# Tuning a minibinder for leucine-rich repeat-containing protein 57

The target is leucine-rich repeat-containing protein 57 from Digenea.

Target sequence: MGNTIAPRLENAEKTGVLQVSNLKLKKIPEEVKRLRNLRSLDLSYNKIEVIESWISVLKGLKVLNLENNRLKYLPEELYLLTKLESLNVSNNLLVNFINPSAIVNLTELSCLRTVNLSNNYLTEFPVELCISSIPINVIDLSNNKITIIPNAVSSLQAIEINLNQNRVSIISKNISQCERLKVLRLENNCLRLENFPCELLTDSQISLLCVEGNSFQMKDFYNLPGYSQYMERFTAMKKKAC

Starting binder: MASSSLSSSDWRRIFRKFLRFDGSERDFEGVDIDSMSLEQAISLFAKRKGYSEDEALVMFAIFAD

The predicted pose of the binder on its target:
Amino acid sequence: MGNTIAPRLENAEKTGVLQVSNLKLKKIPEEVKRLRNLRSLDLSYNKIEVIESWISVLKGLKVLNLENNRLKYLPEELYLLTKLESLNVSNNLLVNFINPSAIVNLTELSCLRTVNLSNNYLTEFPVELCISSIPINVIDLSNNKITIIPNAVSSLQAIEINLNQNRVSIISKNISQCERLKVLRLENNCLRLENFPCELLTDSQISLLCVEGNSFQMKDFYNLPGYSQYMERFTAMKKKAC
Amino acid sequence: MASSSLSSSDWRRIFRKFLRFDGSERDFEGVDIDSMSLEQAISLFAKRKGYSEDEALVMFAIFAD
């Protein structure tokens, strides 16, 4: 490590917070290994291509910000960060969430609330996160290349799924089984009315559904079976805000 | 706004938590939320994210519920 980050490392020993953003780093500095009590690590706006396996020594990490780097994969060792609450990997080069040749089980990520994977090159929904023990509140998948919302989504605990600016053409009806799902954003995708699962409208808890910019006119969407039932949920939630 | 348990001081704390929940903290960098009404804060959130005001209101209501 040629940079003089020693004052930041010394301060982080006391606070548990390390900010090393915008430093043209190509990898996480090895000096970070010694920060065993680190709770928040901001590596945003660097040139990091690889997260090395030693990341797992940061057992207390709650917030990991990797926004605007050059990551193509997340390493399987992230499953060991069982205190992680917030993971931001937006604006990277991810094609898959986890390397598809790795077998990983994320059931122990029992504190994970927020996942930002926006502005990557994901072609598949990250089914590794579709586990009932992972208490995700918000998953941002906007501006990717995802084509399908798969059957596995029923186990995802998200309150909000943002899939705006993807290529979604098929939605599994199992999404109506999501226990906590209230907000589903699908603006600017590849949806057609004949393939839209009306169970989203009739049988789900969704109170905010955003589908503008698909292969239909909104006036025709409003005529789908179950739209009035969805509008009742939207209106009830809006009324609570007043 | 939202529920009767949301006092004016409570709504600002809740709104800052909502921004963290939504991942929108950076969109509000340099904004003086303390000088705003909740309606103004929701309207600004909608504008900066490109949402309708109804969408933004419902999102906040879902979080606050």

Every structure here, and every gain, loss or tie in binding, is a computational estimate rather than a measurement.

## I14L + F21D

The I14L + F21D candidate looked like a far better binder than the starting design in the predictions. Both substitutions sat in the binder's first helix, where position 14 made no steady target contact as either residue. F21 had packed against the target's N137 and V138, whereas D21 only grazed those residues and T114.

A small, charged side chain may suit this partly polar patch better than an aromatic ring, though such light contact hardly explains so large a gain, and I14L may have contributed. Both substitutions were kept.

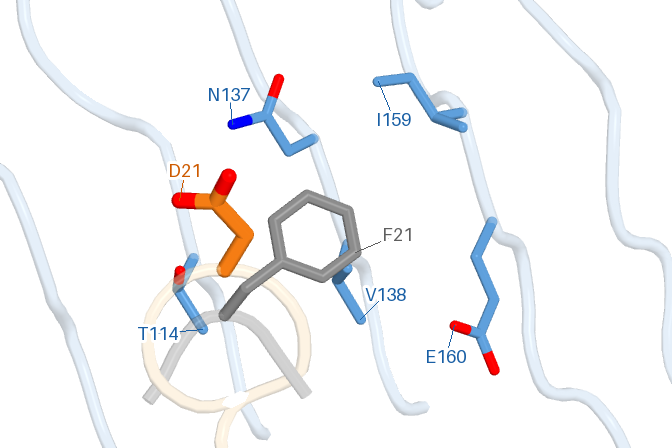
F21D beside target T114, N137, V138 and E160, with the old side chain in gray, the new one in orange and target residues in blue. Each close-up shows one of several predicted models, with close polar atoms joined by dashes; the discussion ignores those that don't recur across predictions.

## S3D + I62A

Versus the best design so far, S3D + I62A was predicted to bind better. Binder position 3, in the opening loop, had no steady target contact before or after. In the fourth helix, A62 packed against the target's K182 and M237 just as I62 had.

The contacts shifted elsewhere. Binder D21 gained a hydrogen bond to target N137, V58 reached target S207, and F63 moved from target V138 to N137, while M59 and A61 lost their packing on target L208 and A241, respectively. The smaller alanine may have let the helix settle differently, but neither substitution was tested alone. Both were carried forward.

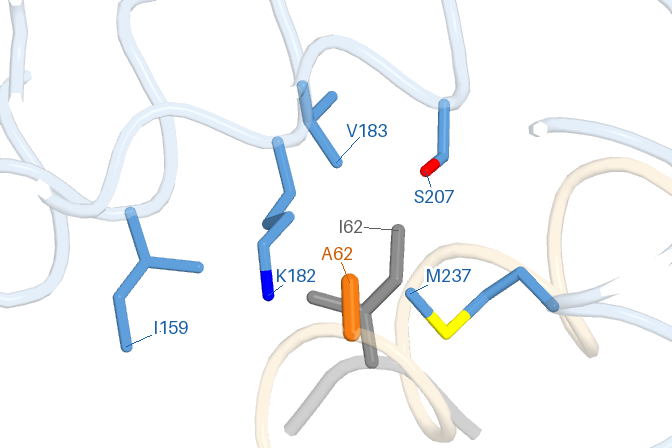
I62A with target I159, K182, V183, S207 and M237.

## D22Q

After D22Q, the modelled binder held the target more tightly than the best design so far did. D22, in the first helix, had placed its negative charge close to the target's E160. Neutral glutamine formed a hydrogen bond with that glutamate instead.

Turning a repulsion into an attraction probably explains the gain, which came even though binder F63 loosened its contact with target N137. Q22 stayed in the design.

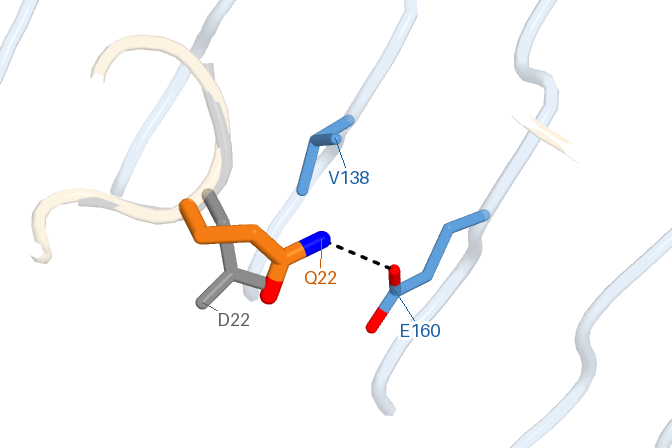
D22Q with target V138 and E160.

## A2F + K17Q

When A2F + K17Q was introduced, predicted binding held steady. A2, in the binder's opening loop, had brushed the target's K239, but phenylalanine found no lasting partner. Position 17, in the first helix, had none as lysine or glutamine. Both seemed too peripheral to matter, and neither substitution was kept.

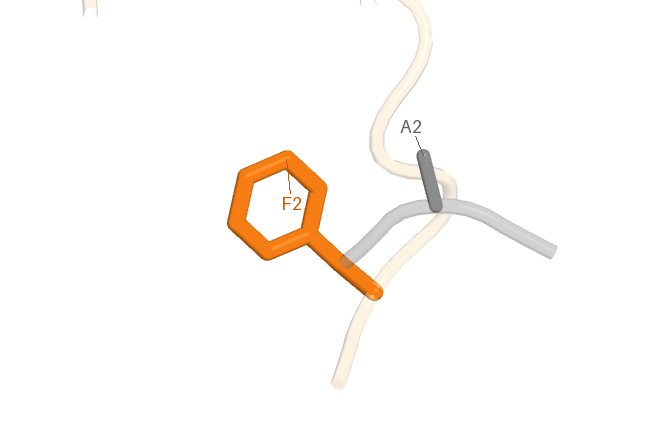
A2F with the old binder overlaid on the new pose and no target residue close enough to draw.

## R20E

With R20E, the computed complex was about as tight as before. R20, in the binder's first helix, had sat near the target's R113, positive against positive. Glutamate replaced that repulsion with a salt bridge.

The contacts alone don't explain the tie, although salt bridges exposed to water often contribute little. The design retained R20.

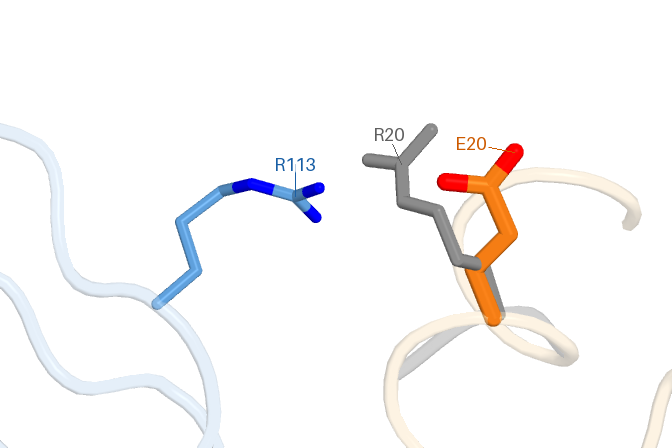
R20E with target R113.

## K17Q + R20E

The K17Q + R20E candidate was predicted to be neither a better nor a worse binder than the best design so far. E20 again formed a salt bridge with the target's R113, and binder position 17, previously out of contact, now grazed the same arginine. Removing another positive charge from this helix brought no apparent benefit, so the pair was set aside.

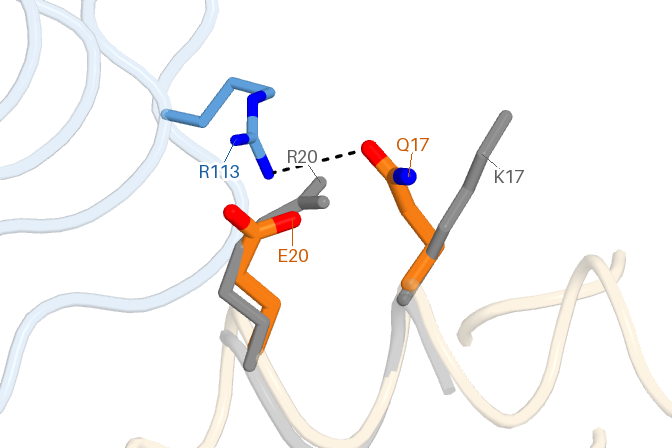
K17Q + R20E with target R113.

## S37T + F63Y

Against the best design so far, S37T + F63Y bound about equally well in the model. Binder loop position 37 made no steady target contact either way. In the fourth helix, F63 had only skimmed the target's N137, while tyrosine, with its added hydroxyl, packed against it. The closer contact came with no clear advantage, and neither substitution was adopted.

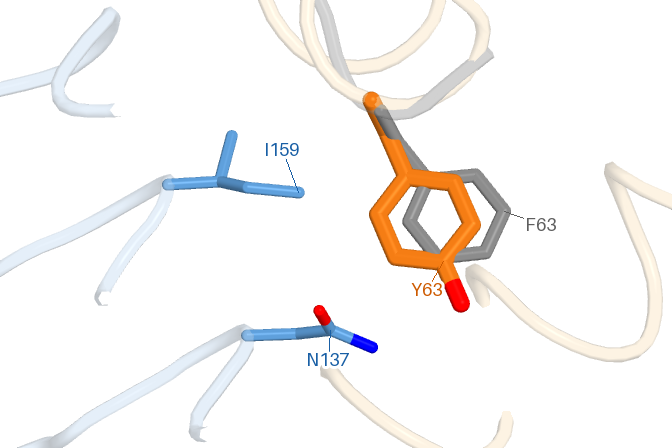
F63Y with target N137 and I159.

## A61G

After A61G, the binder was expected to grip the target about as tightly as before. A61, in the fourth helix, had packed on the target's M237. Glycine, lacking a side chain, made only glancing contact with M237 and A241, and binder A62 lost its packing on M237 too.

Meanwhile, binder S7 swapped its backbone hydrogen bond with target A241 for a hydrogen bond to the backbone of C242. The alanine's methyl group seemed dispensable, but with nothing gained, A61 remained.

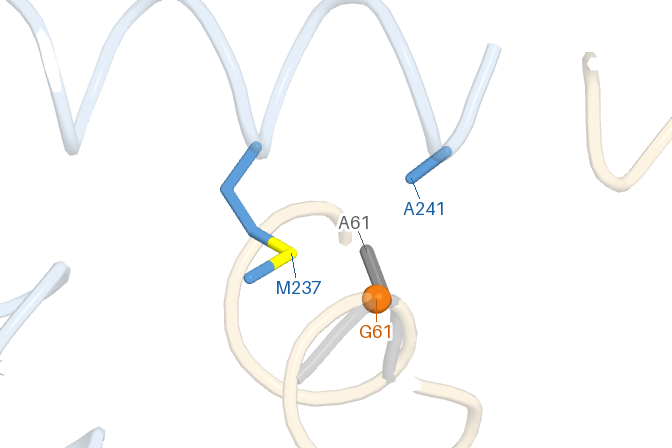
A61G with target M237 and A241.

## A61G + F63Y

When A61G + F63Y was introduced, computed binding stayed level. The earlier patterns recurred: binder positions 61 and 62 loosened against target M237, S7 switched from target A241 to C242, and Y63 packed on target N137. Combining these fourth-helix substitutions revealed no hidden benefit, and the design went unchanged.

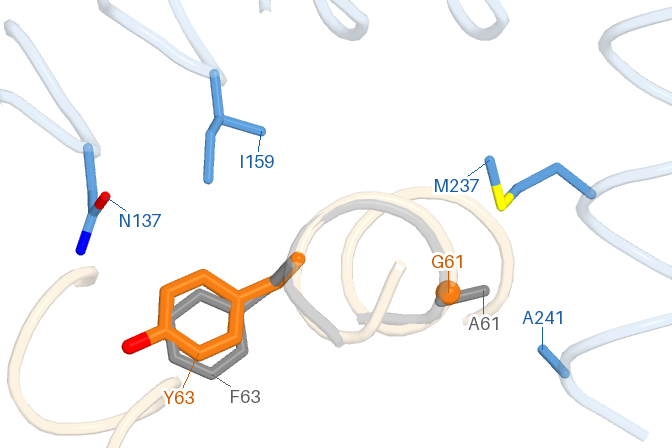
A61G + F63Y with target N137, I159, M237 and A241.

## R20Q + V58N

With R20Q + V58N, the predicted complex was far weaker. The candidate could not be placed reliably on the target, so its new contacts are unknown.

Binder R20 had only faced the like-charged target R113, but V58, in the fourth helix, had nestled among the target's S207, F234, M237 and K238. Burying a polar asparagine in that largely greasy site would probably be costly. V58N is therefore the likelier cause, though it was not isolated. Both substitutions were dropped.

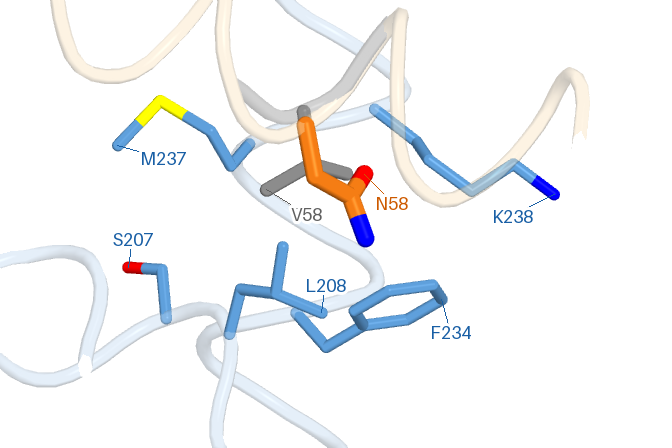
V58N overlaid on the earlier design's pose, with target S207, L208, F234, M237 and K238.

## E55D

The E55D candidate looked about as good a binder as the best design so far in the model. E55, in the fourth helix, had packed on the target's L208 while lying near the like-charged E187. The shorter aspartate kept the packing and avoided that close approach, and binder S7 gained a hydrogen bond to the backbone of target C242. The tie suggests the repulsion had cost little, and E55 stayed.

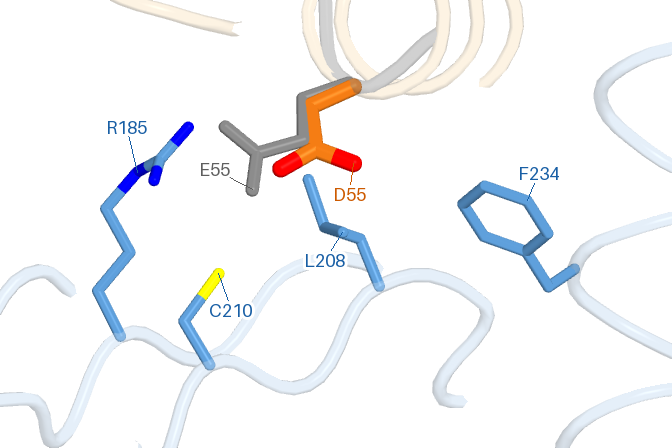
E55D with target R185, L208, C210 and F234.

## D21S + E55M

Versus the best design so far, D21S + E55M was predicted to bind far worse, and no trustworthy bound arrangement emerged. Binder D21 had packed on target T114 and hydrogen-bonded to N137, which the shorter, uncharged serine might struggle to reproduce. Methionine at binder position 55 could in principle suit target L208, but it removed an acid from the neighborhood of target R185. Either change could have been responsible, and neither was kept.

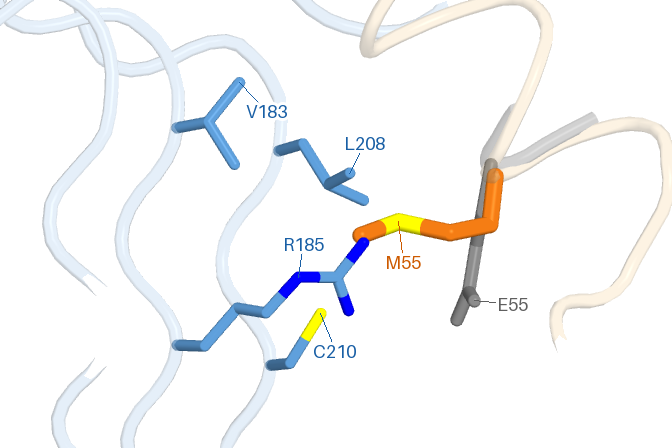
E55M overlaid on the earlier design's pose, with target V183, R185, L208 and C210.

## D21Q + A62L

After D21Q + A62L, the modelled binder held the target far more loosely. Q21 lost the aspartate's packing on target T114 and its hydrogen bond to N137, resting on N137 and V138 as the original phenylalanine had. L62 kept its contacts with target K182 and M237 and added S207, which binder V58 no longer reached. Binder L6 and S7 also lost their backbone hydrogen bonds to target K240 and A241.

Larger side chains at these positions may have pushed the binder out of its earlier fit, though the blame cannot be divided between them. The pair was discarded.

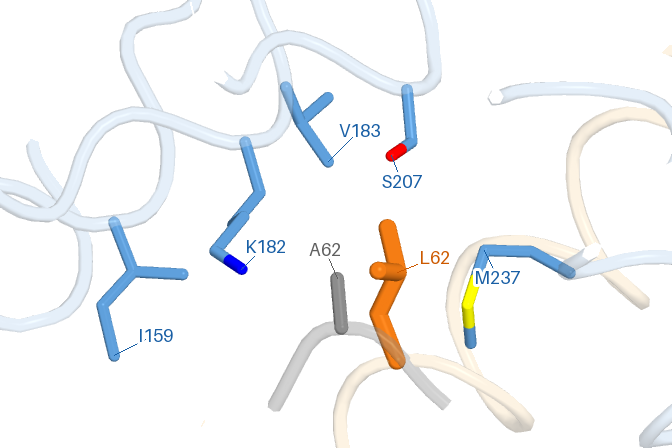
A62L with target I159, K182, V183, S207 and M237.

## R20Q + E55L

When R20Q + E55L was introduced, predicted binding declined sharply, leaving no dependable structure to inspect. The substitutions removed the binder's like charges near target R113 and E187, which might have been expected to help.

Both candidates with a hydrophobic residue at binder position 55 fared badly while aspartate was tolerated, suggesting a preference for an acid there. However, R20Q also appeared only in much weaker candidates, so it cannot be cleared. Neither substitution was retained.

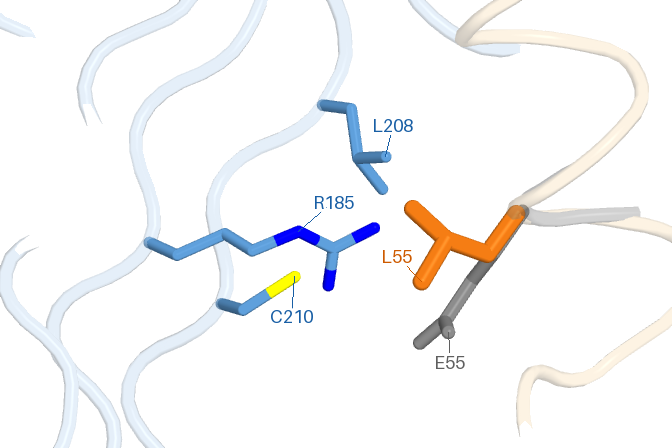
E55L overlaid on the earlier design's pose, with target R185, L208 and C210.

## A2Q

With A2Q, the computed complex was essentially no different in strength. Glutamine gave up the alanine's faint contact with target K239 and found no stable replacement. As with phenylalanine, this end of the binder's opening loop seemed indifferent to the change, and A2 remained.

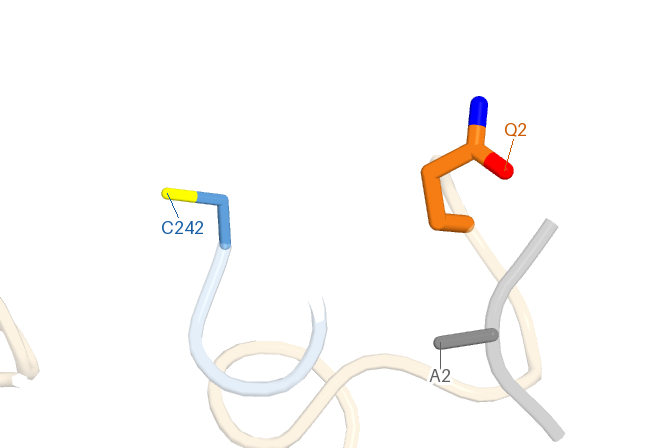
A2Q with the old binder overlaid on the new pose, beside target C242.

## The resulting design

The best design overall carried S3D + I14L + F21D + D22Q + I62A. It was predicted to bind far better than the starting design, with a confidently modelled interface.

Final binder: MADSSLSSSDWRRLFRKFLRDQGSERDFEGVDIDSMSLEQAISLFAKRKGYSEDEALVMFAAFAD

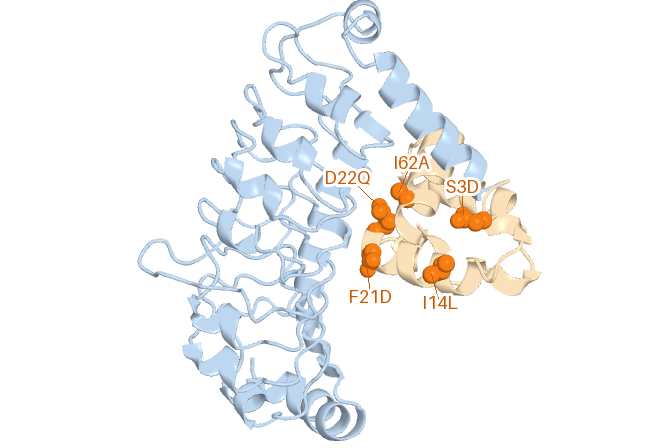
The whole final complex, with the target in pale blue, the binder in pale orange and side chains that differ from the start as orange spheres.

## What this target wants from a binder

The predictions favor an interface built around the binder's fourth helix. Hydrophobic V58 sits against target F234, M237 and K238, flanked by L57 on target A241 and M59 on target R185 and L208. Binder D54 pairs with target K238, and D65 with target K182 and K240. Binder Y51 adds packing on target R185, while L6 and S7 hydrogen-bond to the backbone at the target's tail.

On the binder's first helix, the clearest lesson is neutral Q22, which offers target E160 a hydrogen bond in place of a competing charge. The predictions also favor aspartate at binder position 21, facing target T114 and N137, a small residue at 62 and an acid at 55.

They caution against a polar residue at binder position 58, a hydrophobic one at 55, extra bulk at 62 and replacing D21, although each warning rests on paired substitutions. Relieving like charges was not always rewarded: R20E and E55D left predicted binding unchanged, as did the substitutions tried at binder positions 2, 17, 37, 61 and 63.